# Editing a minibinder against histidyl-tRNA synthetase

This site on a Thermomonosporaceae histidyl-tRNA synthetase mixes aromatic loop residues and aliphatic helix residues with charged side chains and exposed backbone. A binder has to cover the nonpolar surfaces while leaving the polar groups a partner or access to water. All structures and outcomes here are computed, and none has been tested experimentally.

Target: MSLVNGDQSADELHGPEKEPYVFLERLAMELNSQQRMRARTERTAGGAWVRVVNPKTGWFSERVKCYPDPLSGNVLCFWWEWGSKIGTADDVPGSAAVIARVLDPEPELSTGTVKTGDA

Starting binder, 64 residues: MSKEEIIKEAKKEARELAKQGKVDQLESLLKKTMYMLGKDPDPETAAEIHKFFTDLMEEYEKNN

Folding the sequences together gives this model.
Amino acid sequence: MSLVNGDQSADELHGPEKEPYVFLERLAMELNSQQRMRARTERTAGGAWVRVVNPKTGWFSERVKCYPDPLSGNVLCFWWEWGSKIGTADDVPGSAAVIARVLDPEPELSTGTVKTGDA
Amino acid sequence: MSKEEIIKEAKKEARELAKQGKVDQLESLLKKTMYMLGKDPDPETAAEIHKFFTDLMEEYEKNN
Repeated sequence: MSLVNGDQSADELHGPEKEPYVFLERLAMELNSQQRMRARTERTAGGAWVRVVNPKTGWFSERVKCYPDPLSGNVLCFWWEWGSKIGTADDVPGSAAVIARVLDPEPELSTGTVKTGDA
Repeated sequence: MSKEEIIKEAKKEARELAKQGKVDQLESLLKKTMYMLGKDPDPETAAEIHKFFTDLMEEYEKNN
């Protein structure tokens, strides 16, 4: 028990409105609305992210974080857990599209889309 | 190491893990590979790698 509450960060969990967390929740909502990904926000004492998985496979989930890009004037961006930039946080649909492209390269096998359904 | 070499080595290592039945190590290798590509693998490259690992896992599941 080396840490009583050293890295608890309870202040960060219930502090003022956390803009990055708001963007993470919007990203999760966008991903889920496309019905190709399952996404949820996860929040711990150590941080927050969107966990996203392709439900077709389910073997590999990824974490997406939201923090400023110091190389772009500290604009809030979404990032893969490995450090690659996905997109700006204010472009949630664009970021969701990048995530889906990476995690679902075959987005719908033979299920078809609305176009297939109306044909 | 070039991006192409990183990807080639990752695919080789992933196939070796699957041959050995060590598929529980594939997720860690996938993430390590993404990390090694640096801060800026484009989405096409990330998708290629993810698809390779997903396809490999799918084949493993069908054969096991």

Binder helix 2 lies against target F60 and W82, and the following loop reaches target S84. Helix 3 runs past target V98, V102 and P105 to W59.

## Y35W

Binder Y35, in helix 2, rests on target W82. If Y35W is made, predicted binding is comparable to that of the start. Tryptophan meets the same residue, so the larger ring seems to add little. Y35 stays.

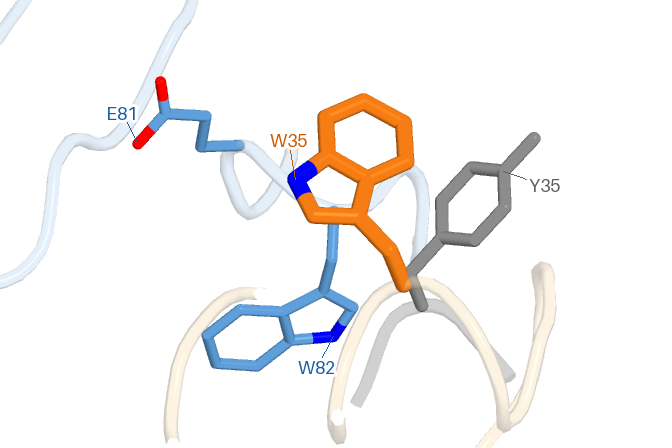
Y35W beside target E81 and W82, with the old side chain gray, the new one orange and target residues blue. Each close-up shows one of several predicted models, with close polar atoms joined by dashes; a bond that most other predictions lack is treated as absent in the text.

## K51W

Binder K51, in helix 3, touches target P105 and forms a salt bridge with E106. Note re K51W: it greatly weakens predicted affinity. No reliable bound arrangement emerges, so the lost charge pair and added bulk are only possible causes. K51 stays.

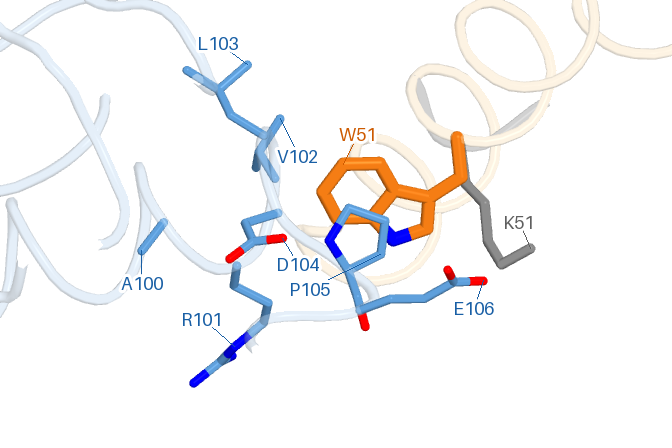
K51W overlaid on the earlier design's pose, with target A100 through E106.

## A47L

Binder A47, in helix 3, sits against target V102. The A47L variant is expected to show weaker binding than the best design so far. Leucine also reaches target R101 and P105, but binder G38 loses its backbone hydrogen bond to target S84. The extra bulk may shift the binder, and the edit is dropped.

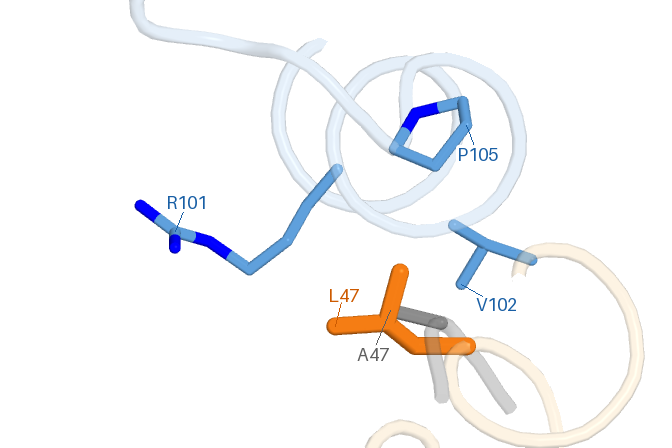
A47L with target R101, V102 and P105.

## M34I and A47K

Binder M34, in helix 2, contacts target W82, while A47 contacts target V102. Against the best design so far, this pair is predicted to make a far poorer binder. The complex cannot be placed with confidence, and neither edit can be blamed alone. Both are dropped.

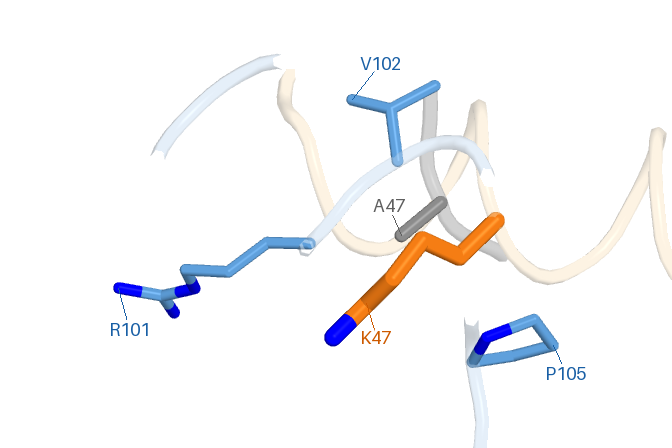
A47K with target R101, V102 and P105.

## P43T

Binder P43, early in helix 3, touches target V98. One would expect the P43T variant to bind more tightly than the best design so far. Threonine lies against target R101 instead, and removing the rigid proline may let the helix settle differently. P43T is carried forward.

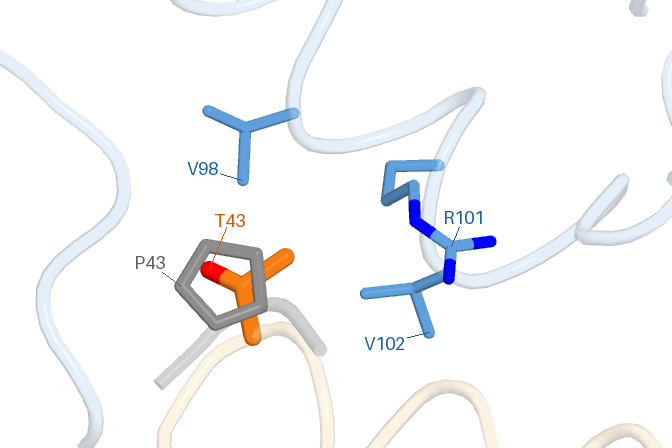
P43T with target V98, R101 and V102.

## K39P

Binder loop residue K39 now only grazes target G83 and S84. If K39P is made, predicted binding stays about the same. Proline makes a backbone hydrogen bond to target S84, an interaction that needs no lysine side chain. K39 stays.

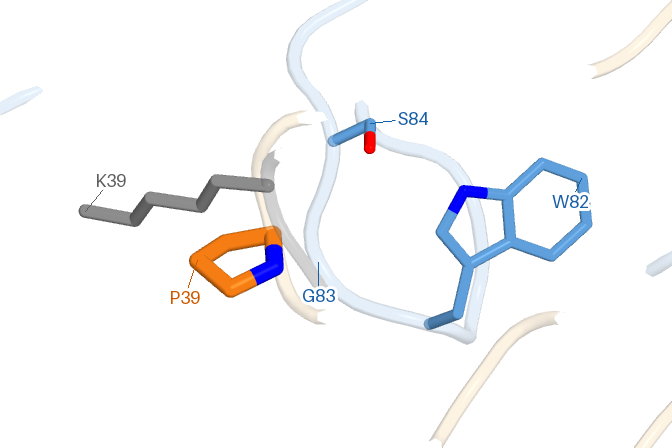
K39P with target W82, G83 and S84.

## Y35M and E58A

Binder Y35 leans on target W82, and E58, in helix 3, on target W59. Note re Y35M with E58A: the pair improves predicted affinity. Both new residues keep those partners. Flexible methionine may fit its tryptophan better, or alanine may help by removing a charge beside the other ring. Their effects cannot be separated, and both are carried forward.

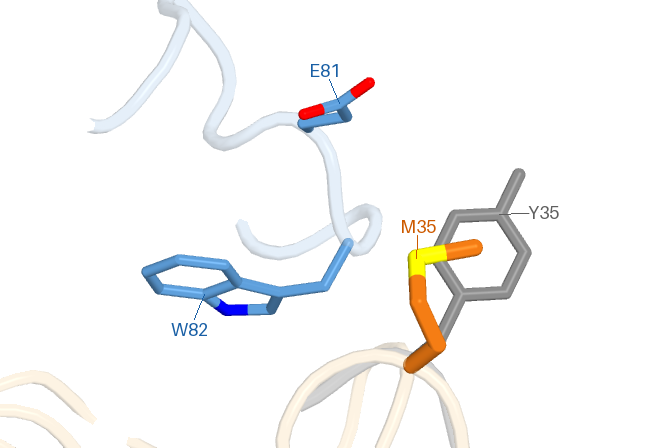
Y35M with target E81 and W82.

## K31Y and E61W

Binder K31, in helix 2, hydrogen bonds to the target S61 backbone and pairs with target E62. Binder E61, in helix 3, touches and hydrogen bonds to target W59. This variant is expected to show weaker binding than the best design so far.

Y31 lies against target E81 and W82, and W61 against target W59, without those polar bonds. Binder E27 and G38 also lose their hydrogen bonds to the target, and T43 loses a contact with target V98. Trading polar bonds for aromatic bulk may be the cost. Neither edit is kept.

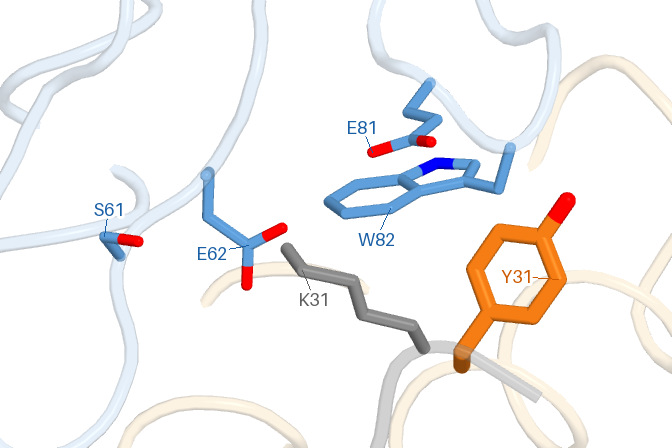
K31Y with target S61, E62, E81 and W82.

## P41V

Binder loop residue P41 makes a backbone hydrogen bond to target S84. Against the best design so far, P41V is predicted to give a better binder. Valine keeps that bond and adds contact with target W82. Binder K39 now touches target G83 and hydrogen bonds through its backbone to target S84 and the W82 backbone. Replacing proline plausibly lets the two loops fit more closely. P41V is carried forward.

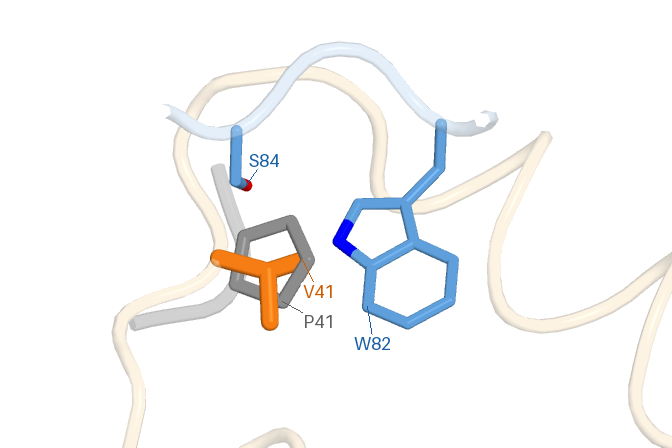
P41V with target W82 and S84.

## K39P and E44D

Binder K39 lies along target W82, G83 and S84, while E44, in helix 3, forms a salt bridge with target R101. One would expect this variant to bind about as tightly as the best design so far.

Aspartate preserves the salt bridge, and proline still meets target G83 and S84. Binder positions 39 and 41 lose target W82 and G38 loses its hydrogen bond, but binder H50 gains contact with W82, perhaps compensating. Neither edit is kept.

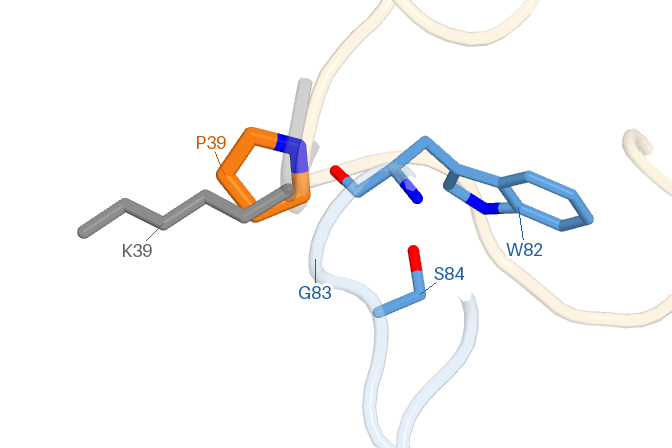
K39P with target W82, G83 and S84.

## E61L

Binder E61 rests against target W59. Note re E61L: it leaves predicted affinity essentially as is. Leucine touches the same ring, suggesting that the charge is dispensable here. E61 stays.

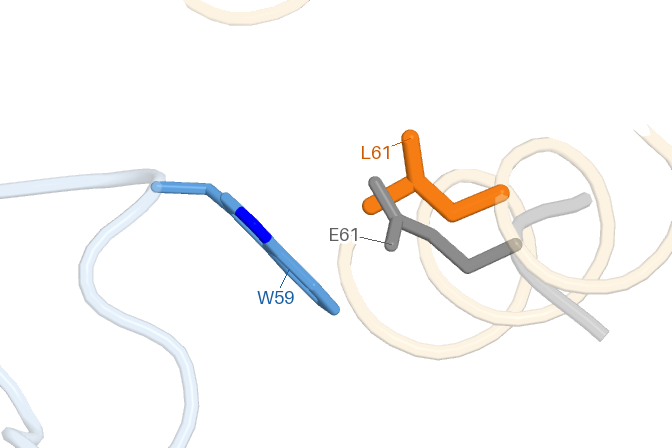
E61L with target W59.

## E44L and E61F

Binder E44 pairs with target R101, and E61 touches target W59. The double variant is expected to show much weaker binding than the best design so far. It yields no dependable pose. Losing the acid that partners R101 is a plausible cause, but an aromatic ring at binder position 61 could also be responsible. Both edits are dropped.

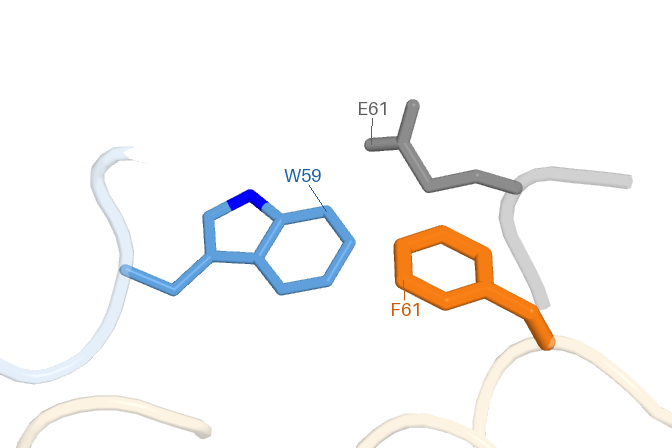
E61F overlaid on the earlier design's pose, with target W59.

## V41E

Binder V41 contacts target W82 and bonds through its backbone to target S84. Against the best design so far, V41E is predicted to give a poorer binder. Glutamate keeps the hydrogen bond but loses the ring contact, which probably matters more than a new contact between binder T54 and target T57. V41 stays.

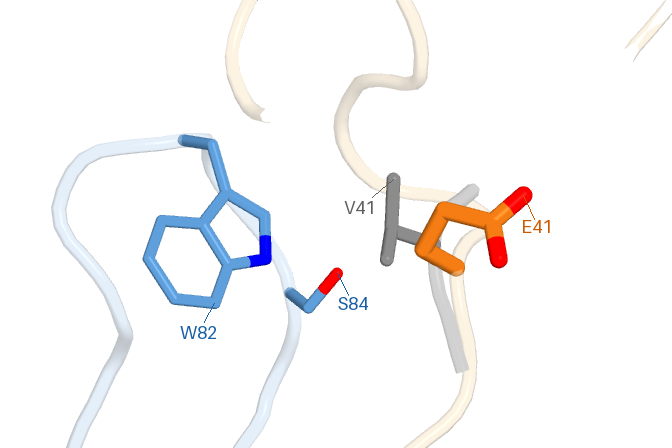
V41E with target W82 and S84.

## L26F

Binder L26, in helix 2, helps cover target F60. If L26F is made, modelled binding is comparable. Phenylalanine meets the same ring, so either hydrophobic side chain appears sufficient. L26 stays.

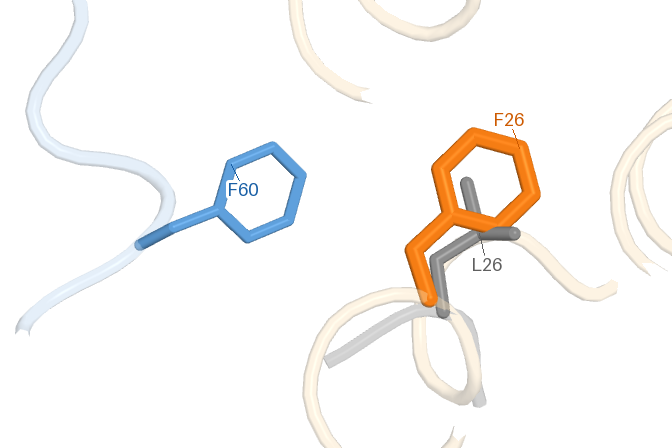
L26F with target F60.

## K39P with V41 present

Binder K39 touches target G83 and makes backbone hydrogen bonds to target W82 and S84. Note re K39P in this setting: predicted affinity is about unchanged. Proline, which has no backbone NH, keeps G83 and S84 but loses the W82 bond. Again binder G38 loses its hydrogen bond and V41 its ring contact, possibly offset by binder H50 reaching target W82. K39 stays.

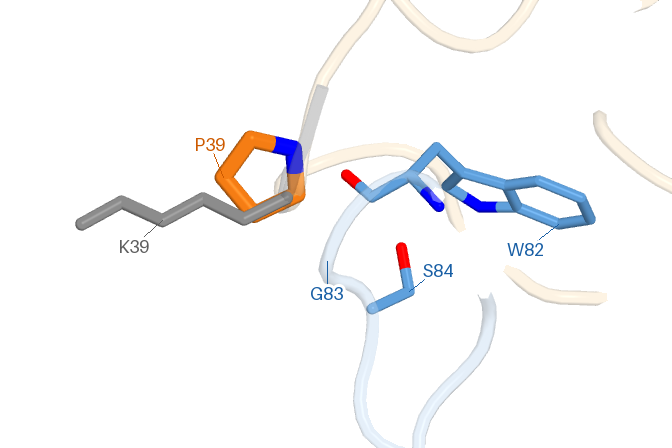
K39P with target W82, G83 and S84.

## T43Y and A47Y

Binder T43 touches target V98 and R101, and A47, a helical turn away, also touches R101. One would expect this variant to bind more weakly than the best design so far. Y43 hydrogen bonds to target R101 and contacts V102, Y47 reaches target P105, and binder H50 gains target W82. These contacts do not explain the decline, though two large rings may crowd the target helix. Neither edit is kept.

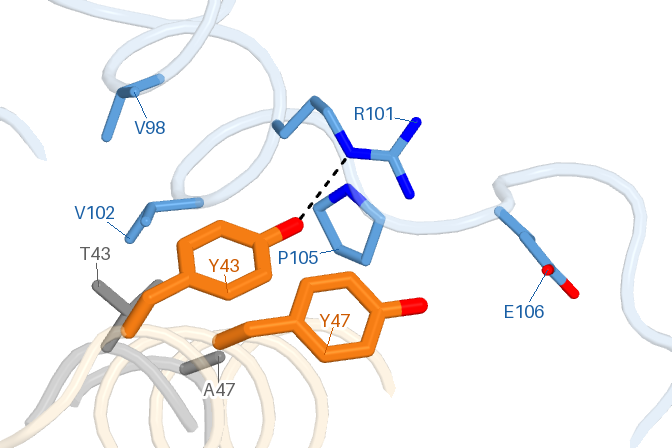
T43Y and A47Y with target V98, R101, V102, P105 and E106.

## K39Q

Binder K39 contacts the target loop from W82 to S84. The K39Q variant is expected to show binding on par with the best design so far. Glutamine retains target G83 and S84 without the backbone bond to W82, suggesting that this bond contributes little alone. K39 stays.

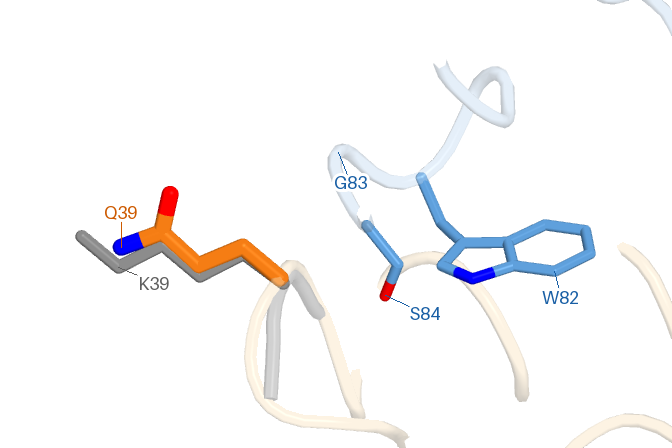
K39Q with target W82, G83 and S84.

## H50M

Binder H50, in helix 3, hydrogen bonds to target E62 and nestles against V102 and L103. Against the best design so far, H50M is predicted to give a poorer binder.

Methionine touches target F60, V102, L103 and P105 but loses E62. Binder L26 and F53 leave target F60, and T54 leaves target W59, while binder K31 and E27 meet those rings, respectively. K31 also comes near the like charge of target R51. Histidine's hydrogen bond may therefore help hold the whole interface in register. H50 stays.

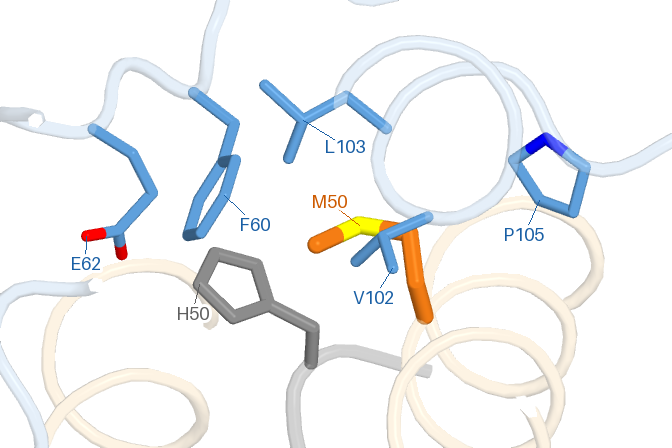
H50M with target F60, E62, V102, L103 and P105.

## The resulting design

The best design overall carries Y35M, P41V, P43T and E58A. It is predicted to bind far better than the start, with a confidently modelled interface.

Final binder: MSKEEIIKEAKKEARELAKQGKVDQLESLLKKTMMMLGKDVDTETAAEIHKFFTDLMAEYEKNN

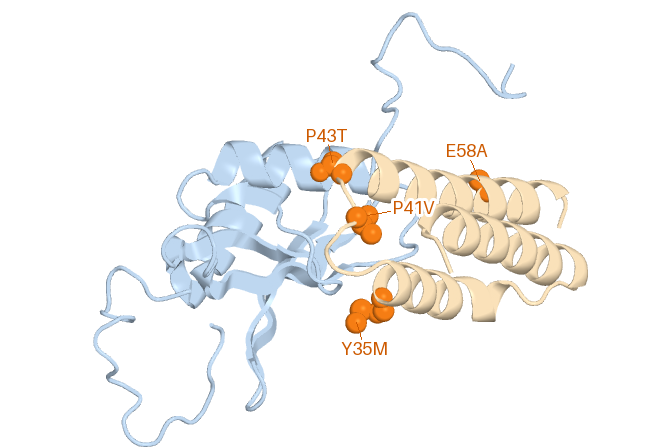
The final complex, with the target pale blue, the binder pale orange and side chains that differ from the start as orange spheres.

## What this target wants

The predictions favor nonpolar cover for the target's aromatic residues. Binder L26, L30, F53 and M57 surround target F60; binder M34, M35 and V41 cover target W82; and binder T54, M57, A58 and E61 meet target W59. Larger rings at binder positions 26 and 35 bring no clear gain.

In the binder loop, the predictions favor backbone hydrogen bonds to target S84 and valine over proline or glutamate at 41, while 39 accepts lysine, proline or glutamine. Facing the target helix, they favor compact residues, with threonine at 43 and alanine at 47.

They also favor keeping binder H50 for target E62, lysine over tryptophan at 51 near target P105, and probably an acid at 44 for target R101. Added bulk at 47 is best avoided. Aromatic residues at binder positions 31, 43 and 61 also call for caution, although that evidence comes only from paired edits.